Reshaping a minibinder against a DUF5615 domain

The target, a bacterial DUF5615 domain-containing protein: MKLLLDENLPKGLKQHFPEHEIYTVRDMGWQGKKNGELLMLMMADNFNVLITFDKNLRHQQNFAKYPIAVLVLNAWGNSMPFLEPLLPQMRETLSRSLPTGATVVSLS

The starting binder, a 68-residue minibinder: QQQEEEEEEEEEEEEEETVERFEERYEEAEREGMSEIQKEQMLQYIRAMQKWFPNQPLFDYYLRKVLQ

Modelled complex:
Amino acid sequence: MKLLLDENLPKGLKQHFPEHEIYTVRDMGWQGKKNGELLMLMMADNFNVLITFDKNLRHQQNFAKYPIAVLVLNAWGNSMPFLEPLLPQMRETLSRSLPTGATVVSLS
Amino acid sequence: QQQEEEEEEEEEEEEEETVERFEERYEEAEREGMSEIQKEQMLQYIRAMQKWFPNQPLFDYYLRKVLQ
């Protein structure tokens, strides 16, 4: 899969997904792009999944236009110590077929 | 070397912010009372904090508090 790490996530997450093609917003030069604009850029560049800490993406209704899965991380914070416990579930989720739109990953 | 120093400064700021965020969430959970599920989630965060900040004794203290 081709994955994009949203700007609000630490780049240190990249090393935990060696089975995927993974880039940051900074890698792509897409800093500051708003959600709809970001999704359009991802579609044009053949990205499959956006990984983000931005829960507002859960509520957007334009996902039908963009065949992009959005993985929303639900944690106490967006630094690595808060996100590391989610890694097993993130990797398991990304190993499955994901629906277009938001899928929430929480600490179980 | 200069890039290395900037990365170290960013890591120190991230540690300080992460510790503050953890303490805010811990105090909130303690005030509301923790269910068994919430205690398990708290323990997972404490173990992650200990791994990432092994020279920070604060998280040994929080571990003992939750396990009591």
């Amino acid at each position: 899969m081709k994955l994009l790490l949203d700007e609000n996530l630490p780049k240190g997450l990249k090393q935990h997904f060696p089975e995927h093609e993974i880039y940051t917003v900074r890698d792509m030069g897409w800093q500051g792009k708003k959600n709809g604009e970001l999704l359009m850029l991802m579609m044009a560049d053949n990205f499959n999944v956006l990984i983000t800490f931005d829960k507002n993406l859960r509520h957007q209704q334009n996902f039908a236009k963009y065949p992009i899965a959005v993985l929303v991380l639900n944690a106490w914070g967006n630094s690595m110590p808060f996100l590391e416990p989610l890694l097993p579930q993130m990797r398991e989720t990304l190993s499955r077929s994901l629906p277009t739109g938001a899928t929430v990953v929480s600490l179980s | 070397q200069q890039q290395e120093e900037e990365e170290e400064e960013e890591e120190e700021e991230e540690e300080e912010e992460t510790v503050e965020r953890f303490e805010e969430r811990y105090e909130e959970a303690e005030r509301e009372g923790m269910s068994e599920i919430q205690k398990e989630q708290m323990l997972q965060y404490i173990r992650a904090m200990q791994k990432w900040f092994p020279n920070q004794p604060l998280f040994d203290y929080y571990l003992r508090k939750v396990l009591q």

The site comprises a target loop from N74 to S79, a helical stretch including P81, F82, E84 and P85, and the terminal L107 and S108. The binder faces it with its first helix (T18, R21, F22, R25) and its second (Q41, Y45, A48, M49, W52). Throughout, residues numbered 74 or higher are the target's, and lower numbers are the binder's.

All structures and binding outcomes here are computed, not measured. Each round makes substitutions in the parent sequence, the best design so far.

Round 1 makes R21Q+Q41M+A48G+M49L, and predicted binding falls sharply. The model cannot place this variant reliably, so its contacts are unknown. In the parent, R21 and Q41 hydrogen-bond to the backbone of W76 and L107, while A48 and M49 cover P85, P81 and F82. Any of these could be missed, and the parent stays.

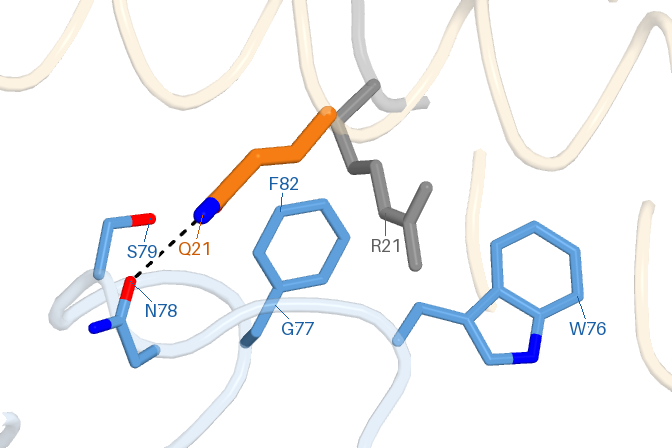
R21Q near target W76, S79 and F82, with the old side chain gray, the new one orange and target residues blue. The close-ups each come from a single predicted structure, whose polar contacts are dashed; a bond that most other predictions lack is treated as absent in the text.

Given Y45F+A48S in round 2, the model expects greatly diminished binding. F45 still lies against W76, F82 and L107, but lacks the hydroxyl that bonded to the W76 backbone. S48 gains a hydrogen bond to the P81 backbone. The missing hydroxyl is a plausible cause, though the pair cannot be separated. Both are dropped.

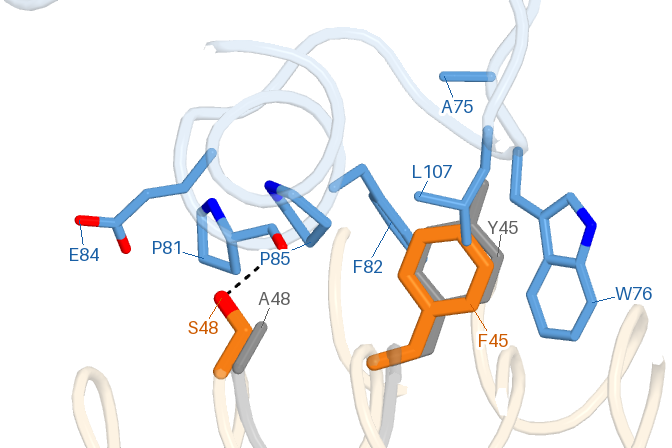
Y45F+A48S with target W76, P81, F82, P85 and L107.

Round 3 sets A29L+Q41H against the parent, and the predicted advantage goes to the variant. Leucine reaches W76, which alanine did not, adding nonpolar cover to the large indole ring. H41 keeps the bond to the L107 backbone and adds one to S108. Either may help, and both enter the parent sequence.

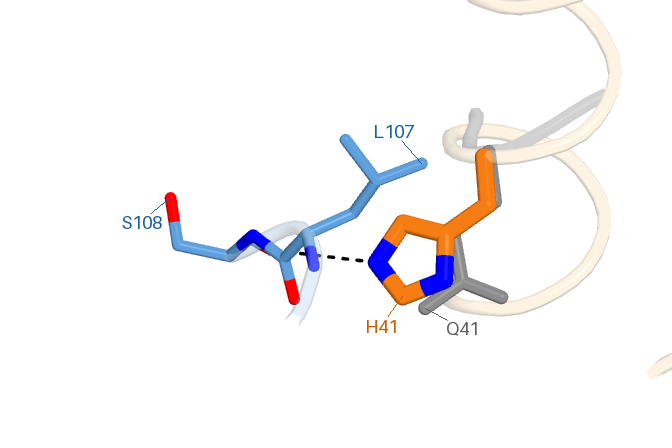
Q41H beside target L107 and S108.

With H41E+A48L in round 4, modelled binding moves down. E41 trades the backbone bonds at L107 and S108 for one to W76. L48 touches P85 but no longer P81, and F22 loses F82, suggesting that the bulkier residue shifts the fit. Neither is kept.

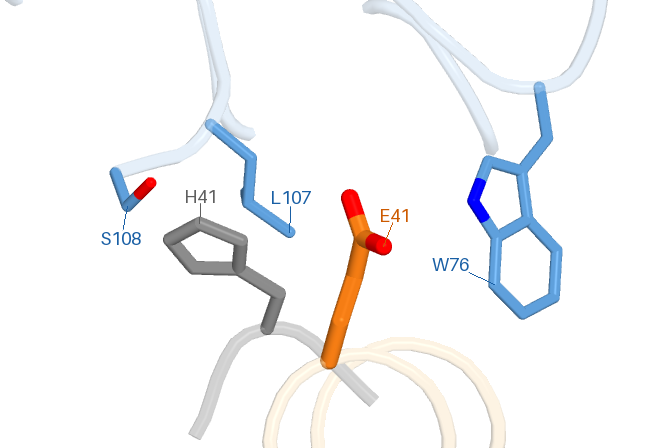
H41E with target W76, L107 and S108.

For round 5, E14Y+R25S+Y26F+W52M, the model expects much weaker binding and finds no dependable arrangement. The parent's W52 rests on M80 and P81 and hydrogen-bonds to E84, a dual role methionine is unlikely to fill. Serine also has less reach toward W76 than R25. The cause remains uncertain, and the parent stands.

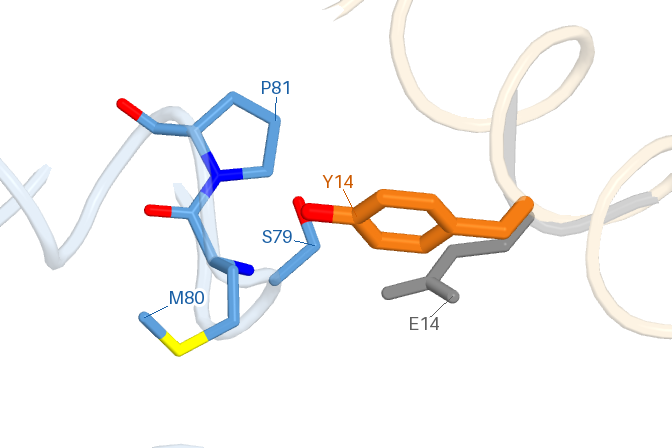
E14Y near target S79, M80 and P81, with the variant laid onto the earlier design's pose.

In round 6, H41Y+Y45Q, the comparison of predicted binding heavily favors the parent. Y41 retains the L107 backbone bond, though not the one to S108. Q45 touches only W76, giving up tyrosine's hydrogen bond and its contacts with F82, P85 and L107. A flexible amide seems a poor replacement for a ring among these nonpolar groups. The pair is discarded.

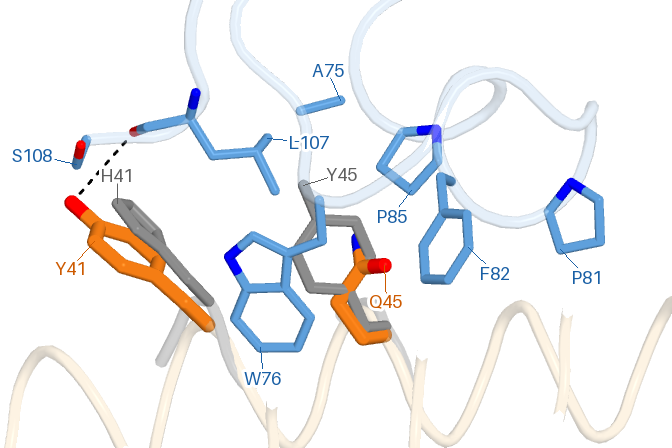
H41Y+Y45Q with target W76, F82, P85, L107 and S108.

Round 7 introduces E40R+A48S, and computed binding moves up. R40 only grazes S108, while the small hydroxyl of S48 bonds to the P81 backbone and the residue stays against P85. Serine made the same bond in round 2, which points to Y45F as the likelier problem there. Both substitutions are carried forward.

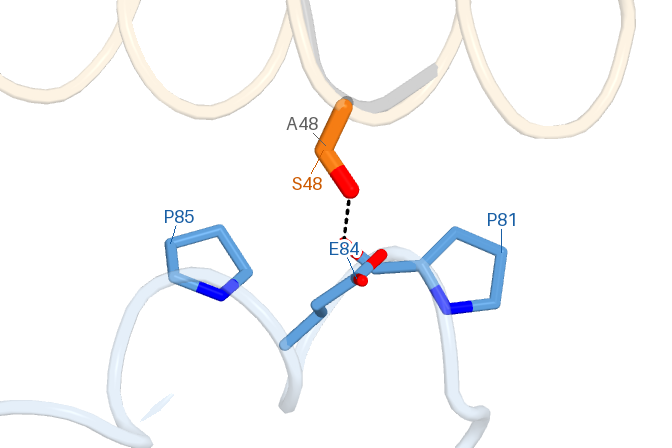
A48S beside target P81, E84 and P85.

Given R25F+Y26L+L29F+S48D in round 8, expected binding is greatly diminished, and no trustworthy complex emerges. The first three substitutions rebuild the surface facing W76. Aspartate cannot ordinarily donate serine's hydrogen bond, and would put a negative charge near E84. Either problem could suffice, and the parent is retained.

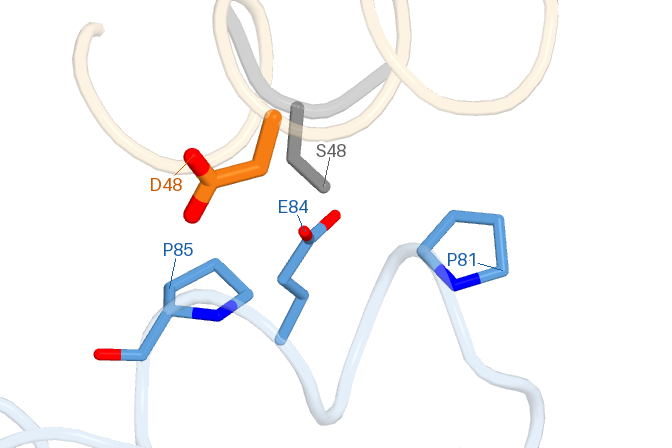
S48D near target P81, E84 and P85, with the variant laid onto the earlier design's pose.

Round 9 compares T18R+R21H+F22M+R25Y with the parent, which holds a large predicted advantage. R18 still bonds to S79 but leaves F82, and H21 bonds to W76 through its own backbone. Y25 touches W76, whereas M22, L29 and M42 all lose it. The enclosure around that tryptophan appears to open, and the variant is set aside.

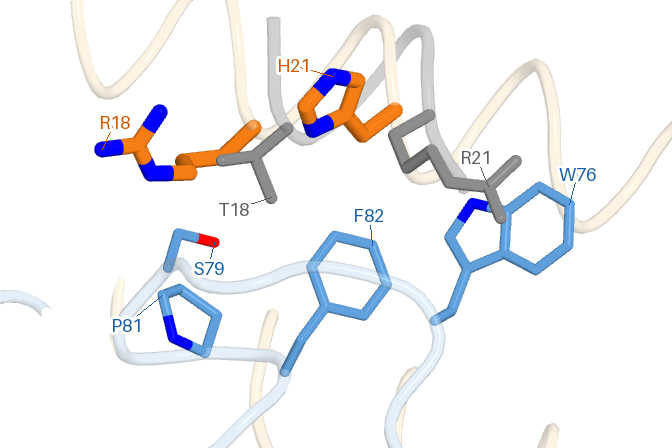
T18R+R21H with target W76, S79, P81 and F82.

After E14L+T18S+M42A+L63R in round 10, predicted binding rises. S18 keeps the S79 hydrogen bond while shedding threonine's contacts with P81 and F82. L14 brushes S79 to P81, and R63, in the third helix, makes no lasting contact. A42 still touches W76, Y26 now settles against it, and Y45 reaches A75, although H41 loses its S108 bond. Smaller side chains may allow closer seating, but none can be credited alone. All four join the parent sequence.

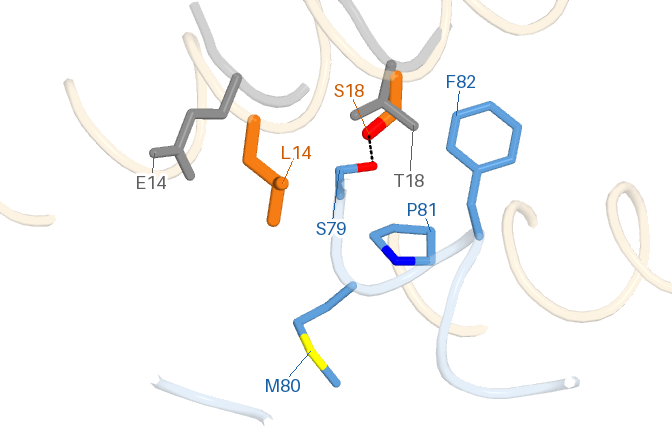
E14L+T18S with target S79, M80, P81 and F82.

Given R25E+K65R in round 11, the model expects essentially unaltered binding. E25 lies against W76 as arginine did, and position 65 stays off the target. Tolerance of the charge reversal suggests that the side chain's carbon stem matters more than its tip. The parent remains.

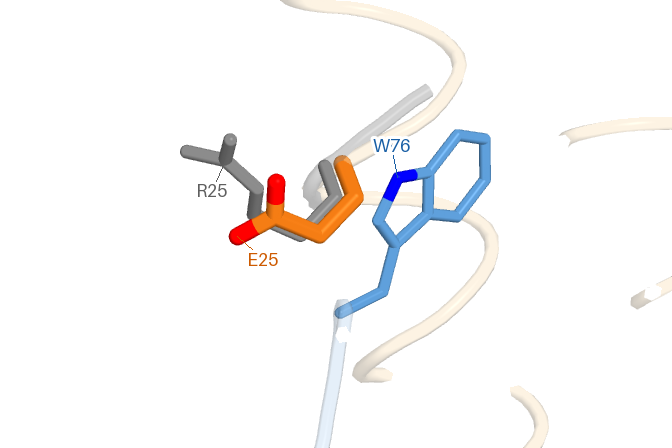
R25E beside target W76.

Round 12, S18Y+R21F, leaves the variant far behind the parent in predicted binding. Y18 touches S79 and P81 without bonding to S79. F21 contacts W76, G77 and F82 but cannot donate arginine's bond to the W76 backbone. Nonpolar contact apparently does not replace these polar links, so neither is kept.

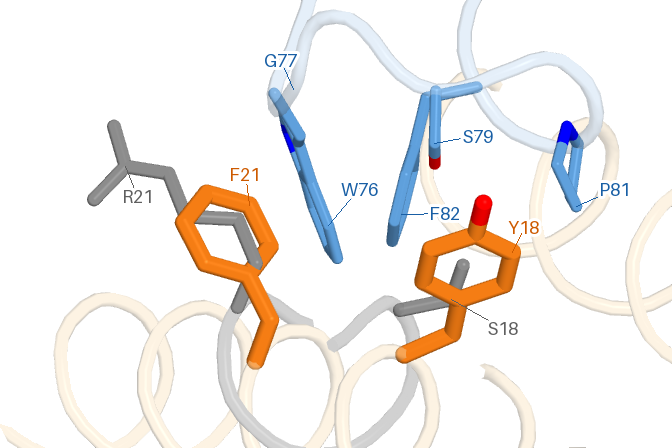
S18Y+R21F with target W76, G77, S79, P81 and F82.

Per the model, R21T+Y45A in round 13 lowers binding. T21 reaches only F82, and A45 makes no stable contact, so both bonds to the W76 backbone disappear along with tyrosine's packing. The contacts do not explain why the drop is milder than in round 2. The parent is unchanged.

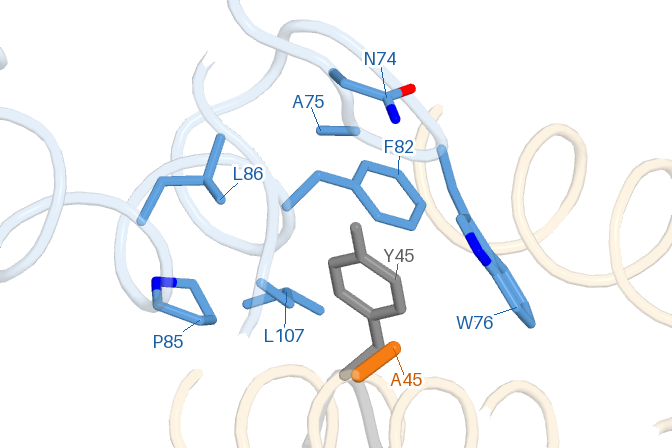
Y45A with target A75, W76, F82 and L107.

With Q38R+R40M in round 14, expected binding is about the same. Old and new residues alike merely skim the target, at W76 for position 38 and S108 for position 40. Arginine at 40 seems dispensable, hinting that S48 mattered more in round 7. Neither substitution is adopted.

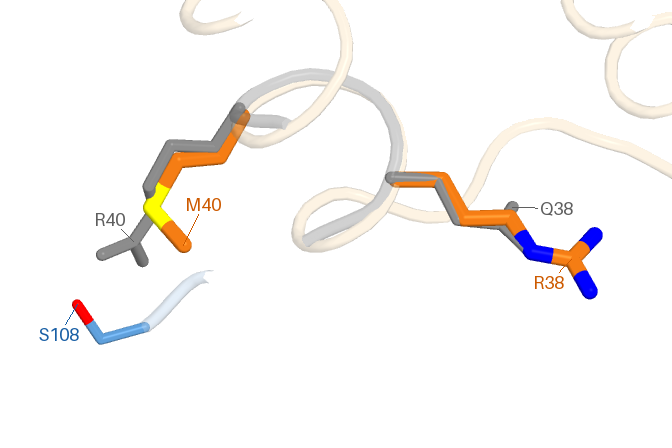
Q38R+R40M with target S108.

Round 15 sets R21F+F22I against the parent, which wins the predicted comparison by a wide margin. F21 again lacks the W76 backbone bond, and I22 loses both W76 and F82, probably because it is shorter and not flat. The S18 bond to S79 and the K51 salt bridge to E84 also vanish. The pair is dropped.

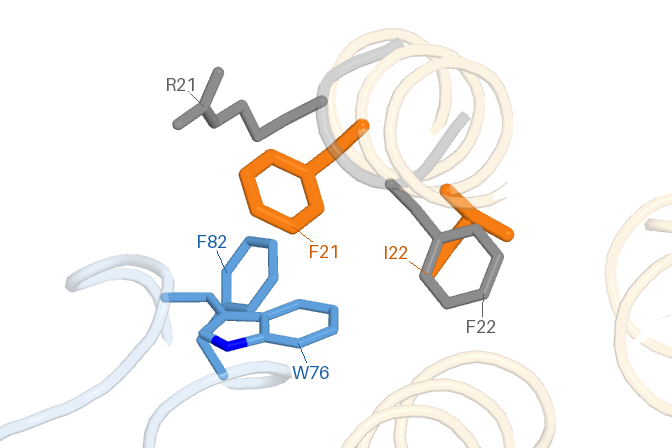
R21F+F22I with target W76 and F82, with the old binder laid onto the new pose.

After E17D+S18N in round 16, modelled binding moves neither up nor down appreciably. D17 gives up a faint contact with N78. N18 preserves the S79 hydrogen bond and touches P81, so another compact polar residue appears to serve here. The parent stays.

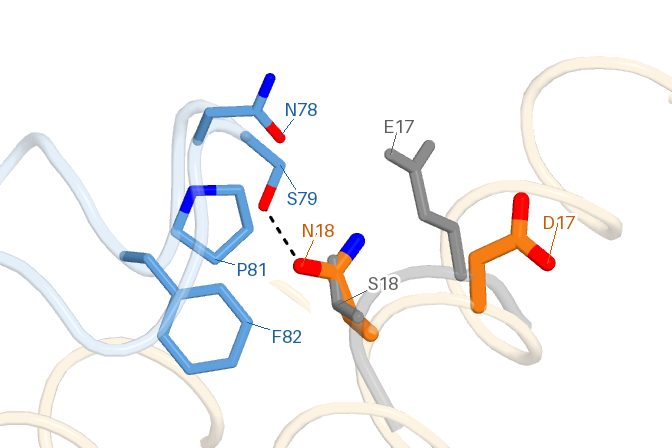
E17D+S18N with target N78, S79, P81 and F82.

Given F22Y+M49Y in round 17, the model expects greatly diminished binding. Y22 still touches W76 and F82, and Y49 still touches P81 and F82, so the contacts do not explain the result. Added bulk or buried hydroxyls without partners are possible causes. Neither is kept.

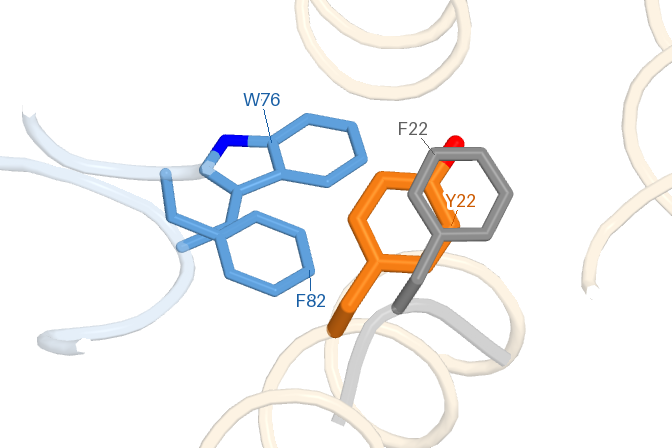
F22Y beside target W76 and F82.

The best design is the round 10 variant, carrying E14L+T18S+A29L+E40R+Q41H+M42A+A48S+L63R. Its interface is modelled with confidence, and it is predicted to bind far better than the starting binder.

Its sequence: QQQEEEEEEEEEELEEESVERFEERYEELEREGMSEIQKRHALQYIRSMQKWFPNQPLFDYYRRKVLQ

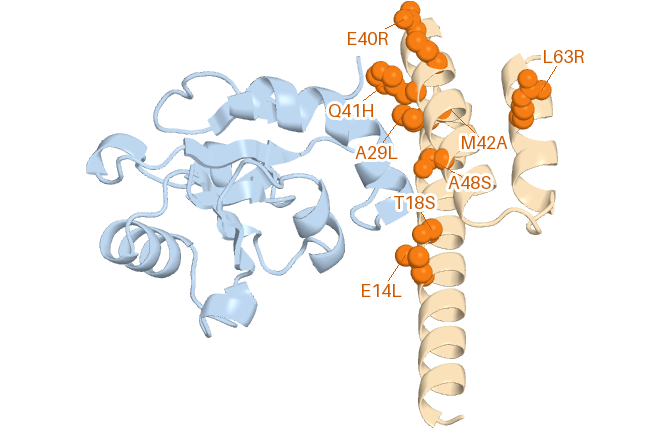
The whole final complex, with the target pale blue, the binder pale orange and side chains that differ from the start as orange spheres.

The predictions favor a binder that surrounds the target's W76 and F82 while hydrogen-bonding to the W76 backbone. That means arginine at 21, phenylalanine at 22 and tyrosine at 45: every variant replacing one of them has lower predicted binding, though always alongside other substitutions. Y26, L29, A42 and a long side chain of either charge at 25 complete the cover over W76.

Around this core, the model favors a compact polar residue at 18 for S79, serine at 48 for the P81 backbone, and histidine at 41 against L107. M49, W52 and F53 cover P81, while K51 and W52 supply polar partners for E84. Positions 17, 38, 40 and 65 appear tolerant of the changes tried. The predictions argue against bulky residues at 18, bulk or negative charge at 48, tyrosines at 22 and 49 together, and giving up the hydrogen bonds to the W76 backbone for nonpolar contact.